A lone tyrosine sits among the charged side chains and leucines of a mostly helical site on the target, a coiled-coil protein from Gammaproteobacteria. Every structure and outcome described here is a computed prediction, and none has been checked by experiment.

The target sequence: MDRDAEVLEIYHRNISKEEKIHLLEEMALDLRNEMEAQDQNMHPEIHNKLAEGLRLATNFIRELQSLNKS

The starting antibody Fv: VH: EVQLVESGGGLVQPGGSLRLSCAASGFTAGEYSMNWVRQAPGKGLEWVGQIRNEWADNTTHYAESVKGRFTISRDDSKNSLYLQMNSLKTEDTAVYYCARNEFPVTGDLEYWGQGTTVTVSS VL: DIVMTQTPLSLSVTPGQPASISCKSSQSLLDEFGYTYLNWVLQKPGQSPQRLIYEASNRDSGVPDRFSGSGSGTDFTLKISRVEAEDVGVYYCMQNLDLVTFGQGTKLEIK

Co-folded model of the target and the binder:
């Protein structure tokens, strides 16, 4: 359940930015899908942890993706 | 405590060059994306460019108005950010600020320096 | 580039009265995950800029609760519920979805 740590590990990994973007996009989708399922189960603490992980992942994708648009 | 201190401003002729510095303290500059923002006399804020953090390969991006003339770099051993300005124009006259992106949230330009003044005049 | 348009460009307010500043972006600042890339920055006379609001509605530490940000997509508003003398300065909206772009600024004065 420590999805924040998984996101941070990917971002800090010594791999290409393209690989990081790919992995983080997959994780962001997984987190969003899990959050949609958890909303039906109504455990706020789990939902909050998933949301923190999603926010980290989307921020890191944004940081990496600006390289492709410049 | 987070601090950013710009230096290196001064008077320069059109076509000249100048290098600005931004000394960072209270954090490791290479772990954050860092920006240069300028403000011409009596005008609003204009983003100049940024250098991404080390995990985003230290890549740089620039406003169209300075692309090809300005270069941003970072020296990790001095925890400092630089703006090399070449082929200066009178339009580049401004106060130059360095500013830090917020990590890990999506808000940016959380901390600002005090600015250093560049005057491009013949 | 994403163009940021502020209205009004100048605002004169009696102390204690509310103020409202509008900011419009040329494209949506909302990403597919629900985050909004809009910030508000204040530059007081003779000072460096300082961030007030991030992600459209989150106040930075130390920012009084009389400041509130709202909006979605392309339309954003900064409100000051009761303007005080210390609130004078120039307010900028700023997008950070694609690079960084500032609005033109709104000068707030006390009348």
């Amino acid at each position: 359940m420590d999805r924040d740590a998984e996101v941070l590990e990917i971002y800090h990994r010594n791999i290409s930015k393209e690989e990081k973007i790919h992995l983080l996009e997959e994780m962001a989708l997984d987190l969003r899908n899990e959050m949609e399922a958890q909303d039906q189960n109504m455990h706020p603490e789990i939902h909050n942890k998933l949301a923190e992980g999603l926010r980290l992942a989307t921020n890191f994708i944004r940081e990496l993706q600006s390289l492709n648009k410049s | 405590e987070v601090q950013l201190v710009e230096s290196g401003g001064g008077l320069v002729q059109p076509g000249g060059s100048l290098r600005l510095s931004c000394a960072a303290s209270g954090f490791t500059a290479g772990e954050y994306s860092m920006n240069w923002v300028r403000q011409a006399p009596g005008k609003g804020l204009e983003w100049v460019g940024q250098i991404r953090n080390e995990w985003a390969d230290n890549t740089t991006h620039y406003a169209e108005s300075v692309k090809g003339r300005f270069t941003i770099s970072r020296d990790d051993s001095k925890n400092s950010l630089y703006l090399q300005m070449n082929s200066l124009k009178t339009e580049d006259t401004a106060v130059y600020y360095c500013a830090r992106n917020e990590f890990p949230v999506t808000g940016d330009l959380e901390y600002w320096g005090q600015g250093t003044t560049v005057t491009v005049s013949s | 580039d994403i163009v940021m348009t502020q209205t009004p460009l100048s605002l004169s307010v009696t102390p204690g009265q509310p103020a409202s500043i509008s900011c419009k972006s040329s494209q949506s600042l909302l990403d597919e995950f629900g985050y909004t890339y809009l910030n508000w920055v204040l530059q007081k006379p003779g000072q460096s800029p300082q961030r007030l609001i991030y992600e459209a509605s989150n106040r930075d530490s130390g920012v009084p609760d009389r400041f509130s940000g709202s909006g979605s997509g392309t339309d954003f508003t900064l409100k000051i519920s009761r303007v005080e003398a210390e609130d004078v300065g120039v307010y900028y909206c700023m997008q950070n979805l694609d690079l960084v772009t500032f609005g033109q600024g709104t000068k707030l004065e006390i009348k």

Binder residues are marked HC (heavy chain) or LC (light chain), and unmarked residues belong to the target. Numbering is sequential along each chain.

The first variant changes HC R to L at position 52, in CDR-H2. The starting design cannot be placed reliably on the target, so the arginine has no assignable contacts. The variant ranks about the same and is set aside. Its placement is also uncertain, leaving no contacts to interpret.

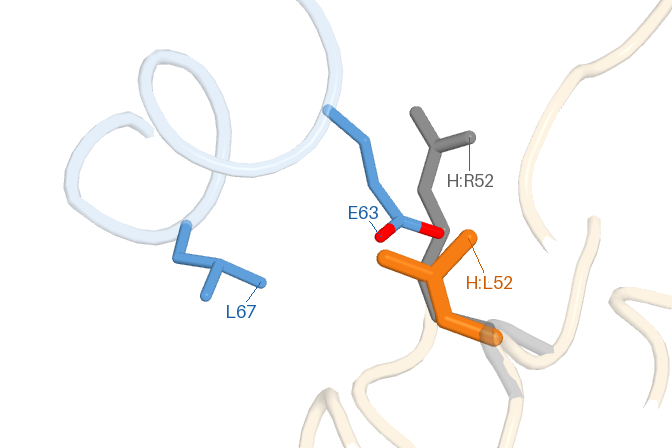
HC R to L at position 52 near E63 and L67, with the old binder laid onto the new pose, the old side chain gray, the new orange and target residues blue. Dashes in these pictures mark polar contacts in a single prediction; some don't hold up in repeat predictions, and the text doesn't count them.

Next comes LC Y to N at position 37, in CDR-L1, where the tyrosine likewise has no defined partner. Predicted affinity is essentially unchanged, and the starting design stays. The asparagine hydrogen-bonds to R62, apparently too little to matter alone.

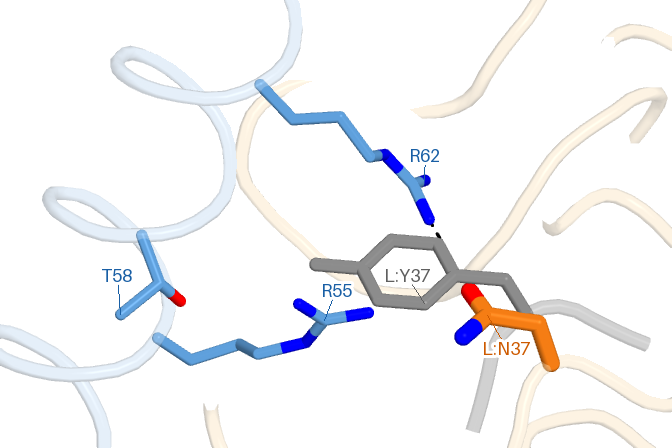
LC Y to N at position 37, with R55, T58 and R62.

In CDR-H3, HC P to R at position 104 replaces a proline whose contacts are also undefined. Predicted affinity increases, making this the best design so far. The arginine forms a salt bridge with D4, and this pairing of opposite charges probably helps anchor the loop.

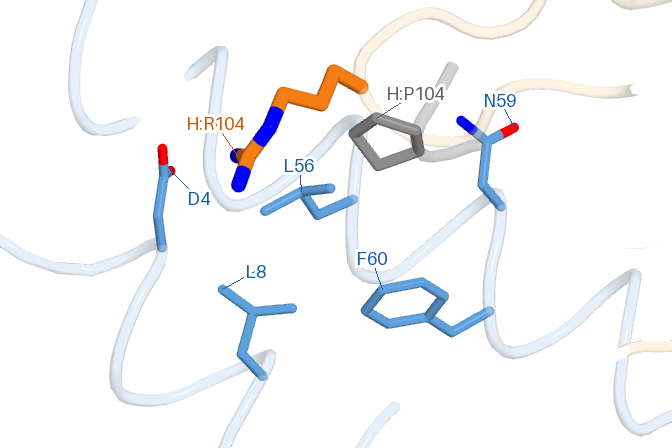
HC P to R at position 104, with D4, L8, L56, N59 and F60.

LC F33, in CDR-L1, now rests against A28, L29, R32 and L54. With LC F to I at position 33, the design ranks far worse, so phenylalanine stays. The variant has no dependable binding geometry, suggesting that a smaller, branched side chain cannot cover this largely nonpolar patch as the ring does.

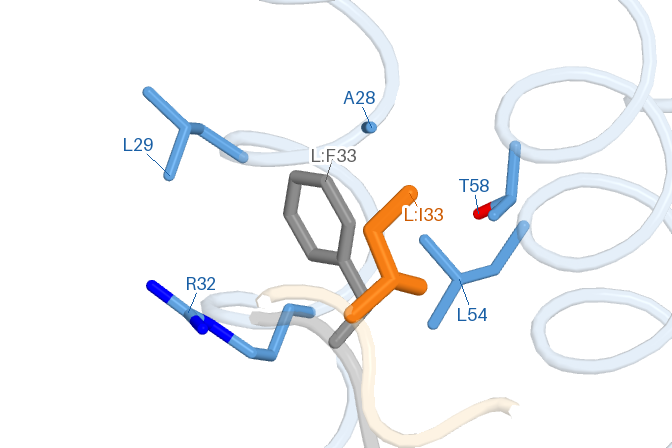
LC F to I at position 33, laid onto the earlier design's pose beside A28, L29, R32 and L54.

HC N to T at position 53 alters a CDR-H2 asparagine that lies against Y11 and hydrogen-bonds to it. The variant ranks better and is carried forward. Threonine keeps a bond to Y11 and adds one from its backbone to E63, although HC D108 loses a salt bridge with R62. The branched side chain may settle the loop where it can reach both target helices.

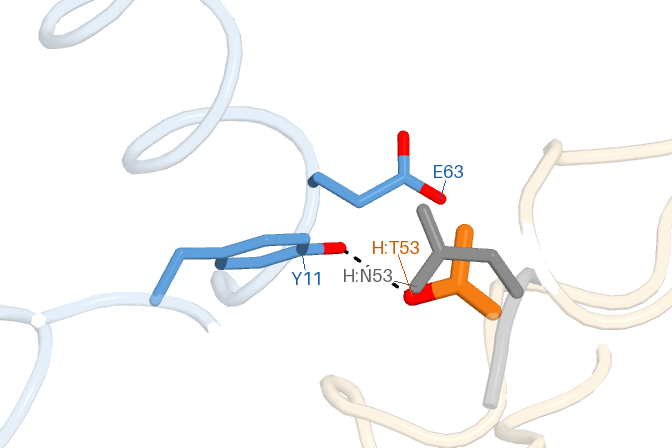
HC N to T at position 53, with Y11 and E63.

HC V to I at position 105 enlarges a CDR-H3 residue that touches R55 and bonds through its backbone to N59. Predicted affinity holds steady, and valine is retained. Isoleucine makes the same contacts, so its extra carbon seems to add nothing.

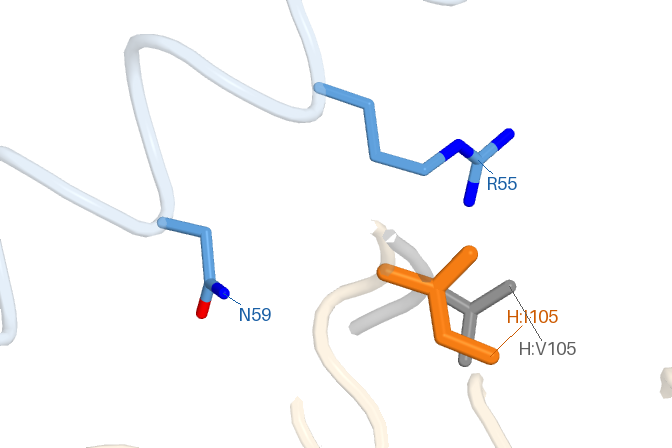
HC V to I at position 105, with R55 and N59.

One variant combines HC R to L at position 52, HC T to S at position 53 and LC E to R at position 32. HC R52 leans on E63 and hydrogen-bonds to the backbone of R62, E63 and Q65. HC T53 bonds to Y11 and E63, and the backbone of LC E32, in CDR-L1, bonds to R32. Predicted affinity decreases sharply, and all three are dropped. Leucine still touches E63 but makes no hydrogen bonds, while serine only grazes its partners. LC R32 keeps the backbone bond and gains a salt bridge with E25. The lost CDR-H2 bonds plausibly outweigh the gains, though no single replacement can be blamed.

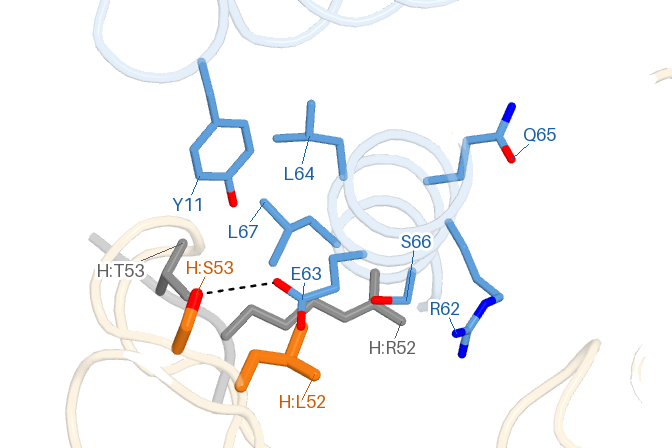
HC R to L at position 52 and T to S at position 53, with Y11 and the stretch from R62 to L67.

LC L97, in CDR-L3, only brushes R62. Changing LC L to W at position 97 gives a variant that ranks far worse and is discarded. It cannot be positioned with confidence, perhaps because the bulky double ring does not fit here.

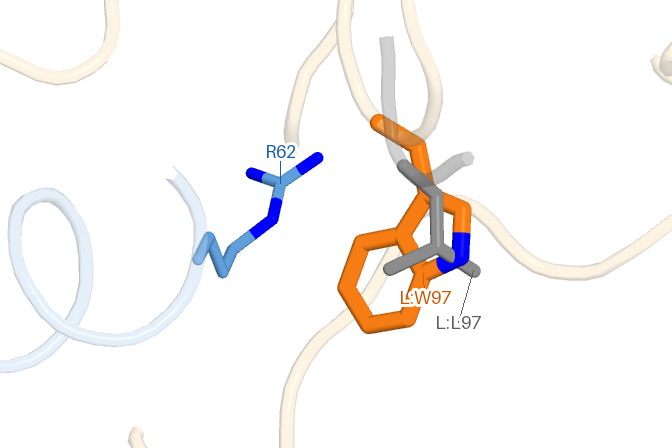
LC L to W at position 97, beside R62.

HC R to P at position 104 puts the original proline in place of the arginine paired with D4. A large decrease in predicted affinity follows, so arginine stays. Proline scarcely reaches L56, and the hydrogen bonds from HC R52 to Q65 and HC F103 to N59 disappear along with the salt bridge. The arginine thus appears to support the interface beyond its own contact.

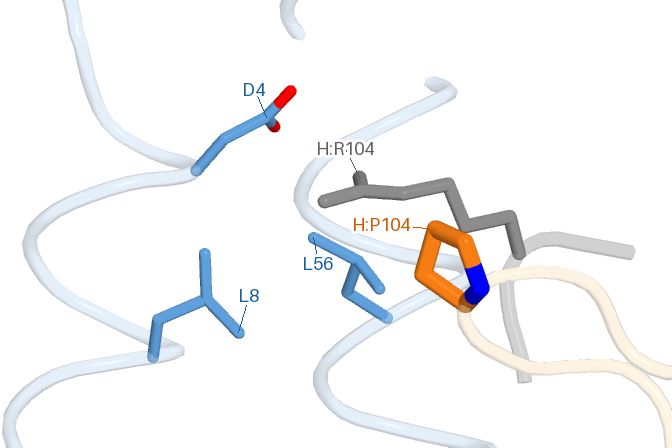
HC R to P at position 104, with D4, L8 and L56.

HC R to K at position 52 keeps the charge of the arginine that bonds to the backbone of R62, E63 and Q65. The ranking hardly moves, and the replacement is not adopted. Lysine trades those bonds for a salt bridge with E63, and HC D108 pairs with R62 again, which may compensate.

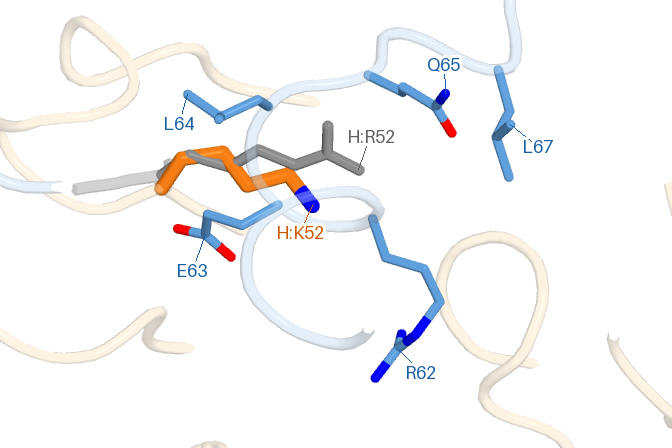
HC R to K at position 52, with R62, E63, Q65 and L67.

LC N to T at position 96 changes a CDR-L3 residue whose backbone bonds to R62. This variant ranks far worse and is left behind. No reliable complex emerges, possibly because branching next to the backbone disturbs the shape of the loop.

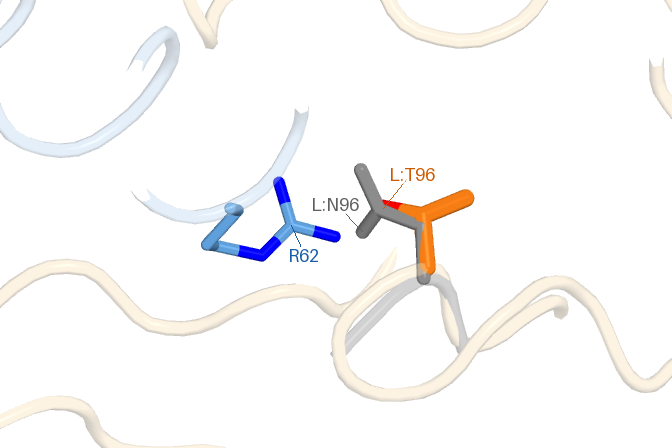
LC N to T at position 96, laid onto the earlier design's pose beside R62.

HC R to F at position 52 puts an aromatic ring where arginine bonds to the target backbone around E63. Predicted affinity decreases steeply, and arginine remains. The binding geometry becomes uncertain. Unlike arginine or lysine, phenylalanine offers neither positive charge nor a side-chain hydrogen bond donor, which this spot seems to favor.

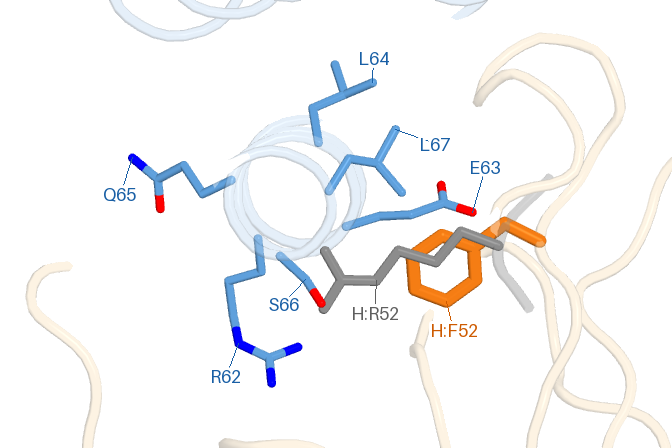
HC R to F at position 52, with the stretch from R62 to L67.

Another variant joins HC W to V at position 55, LC Y to F at position 35 and LC L to D at position 97. The CDR-H2 tryptophan lies against Y11 and H12, with a backbone bond to K20. The CDR-L1 tyrosine contacts L54, R55 and T58 and bonds to the backbone of R55, while the leucine just skims R62. Predicted affinity increases, and all three enter the best design so far. Valine nestles against Y11 and K20, phenylalanine keeps L54 and R55, and aspartate makes a salt bridge and a backbone bond with R62. HC T53 also gains a hydrogen bond to E63. Both repacking and charge pairing could contribute, but their shares cannot be separated.

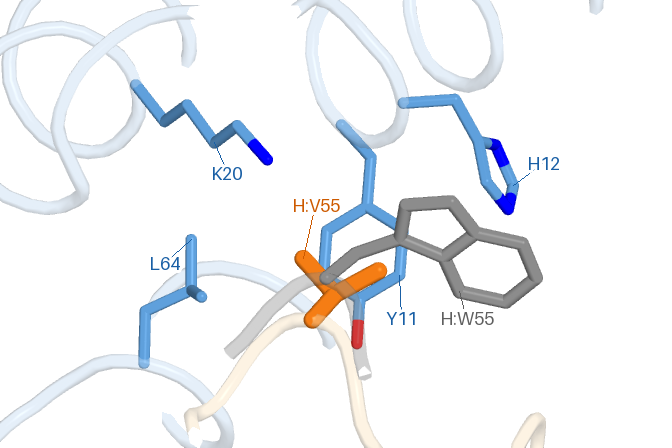
HC W to V at position 55, with Y11, H12, K20 and L64.

LC D to Y at position 97 then removes the charge paired with R62. The variant ranks about level, and aspartate is kept. Tyrosine preserves only the backbone bond, so the salt bridge looks dispensable. One ring is tolerated here, whereas tryptophan was not in an earlier design.

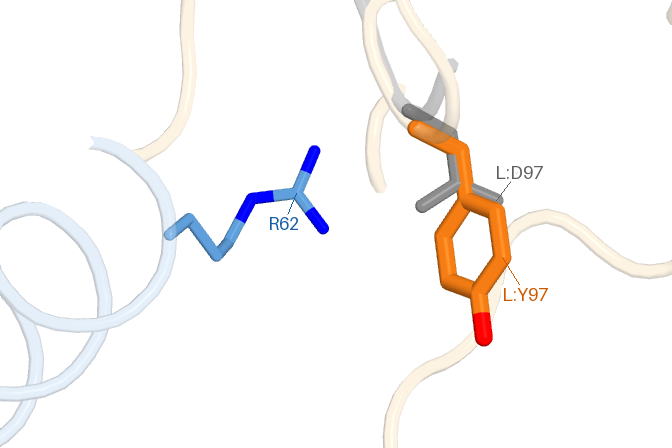
LC D to Y at position 97, beside R62.

HC F to E at position 103 replaces a CDR-H3 residue that sits against N59, F60 and E63 and bonds through its backbone to N59. Predicted affinity decreases, so phenylalanine stays. Glutamate keeps the backbone bond and touches L56 and F60, but a carboxylate probably suits these hydrophobic neighbors poorly.

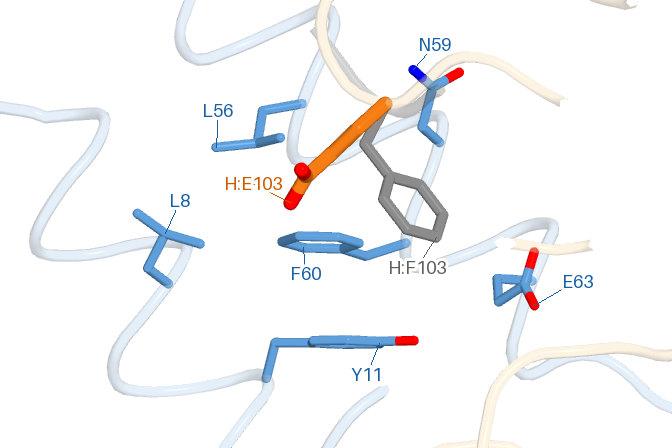
HC F to E at position 103, with L56, N59, F60 and E63.

HC E to M at position 102 comes together with LC Y to D at position 37 and LC E to D at position 55. Beforehand, HC E102 in CDR-H3 has marginal contact with N59, LC Y37 rests on R62, and LC E55 in CDR-L2 lies along R55 in a salt bridge. The combination ranks far worse and is not kept. Methionine finds no steady partner. Both aspartates form salt bridges with R55, and LC D37 also pairs with R62, yet HC F103 loses contact with E63, and LC F33 with R32 and L54. Added charge pairs may not repay lost packing, though the individual effects are unknown.

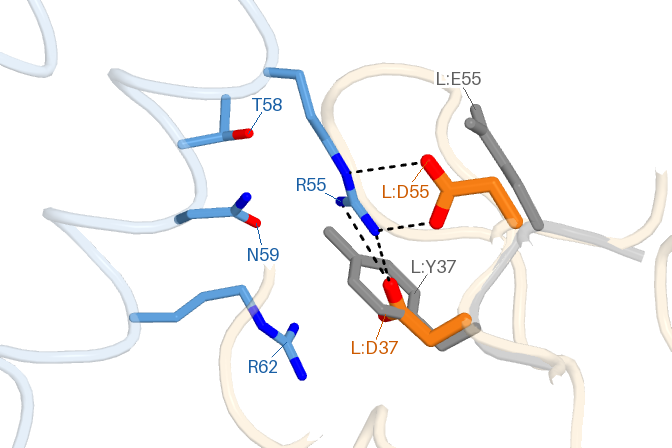
LC Y to D at position 37 and E to D at position 55, with R55, T58, N59 and R62.

LC N to D at position 96 changes an asparagine that by now hardly meets R62. The variant ranks worse, and asparagine stays. Aspartate makes a backbone bond to R62 and LC F35 gains contact with T58, so the contacts do not explain the decline.

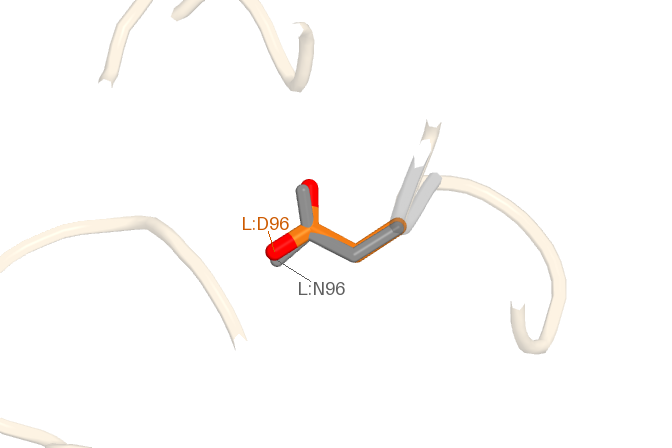
LC N to D at position 96, with no target residue near enough to draw.

The best design overall carries HC T53, HC V55, HC R104, LC F35 and LC D97. It ranks far better than the start, and its predicted interface is moderately confident.

Its sequence: VH: EVQLVESGGGLVQPGGSLRLSCAASGFTAGEYSMNWVRQAPGKGLEWVGQIRTEVADNTTHYAESVKGRFTISRDDSKNSLYLQMNSLKTEDTAVYYCARNEFRVTGDLEYWGQGTTVTVSS VL: DIVMTQTPLSLSVTPGQPASISCKSSQSLLDEFGFTYLNWVLQKPGQSPQRLIYEASNRDSGVPDRFSGSGSGTDFTLKISRVEAEDVGVYYCMQNDDLVTFGQGTKLEIK

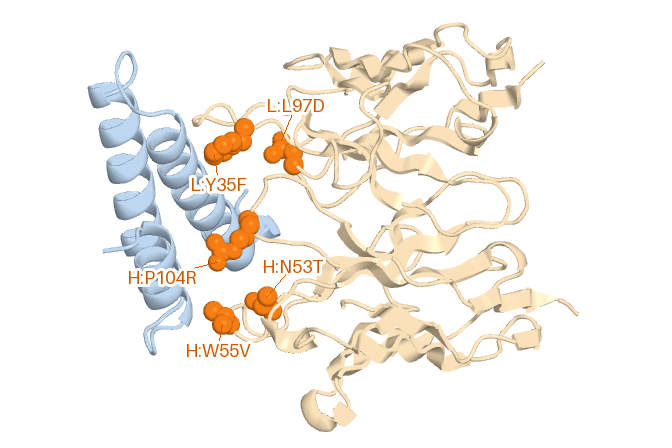
The whole final complex, with the target pale blue, the binder pale orange and side chains that differ from the start as orange spheres.

Against this target, the predictions favor arginine at HC 104 to pair with D4, threonine at HC 53 to link Y11 and E63, and a long positive side chain, arginine or lysine, at HC 52 beside E63. They favor phenylalanine at LC 33, over A28, R32 and L54, and at HC 103, against N59 and F60. HC V55, LC F35 and LC D97 are supported only as a set. There is some latitude at LC 97, which accepts aspartate or tyrosine, and at HC 105, which accepts valine or isoleucine.

The predictions argue against proline at HC 104, phenylalanine at HC 52, glutamate at HC 103, isoleucine at LC 33, tryptophan at LC 97, and threonine or aspartate in place of LC N96. Although the site is rich in charges, they also disfavor the combinations that gain salt bridges while giving up aromatic packing at LC F33 together with other established contacts.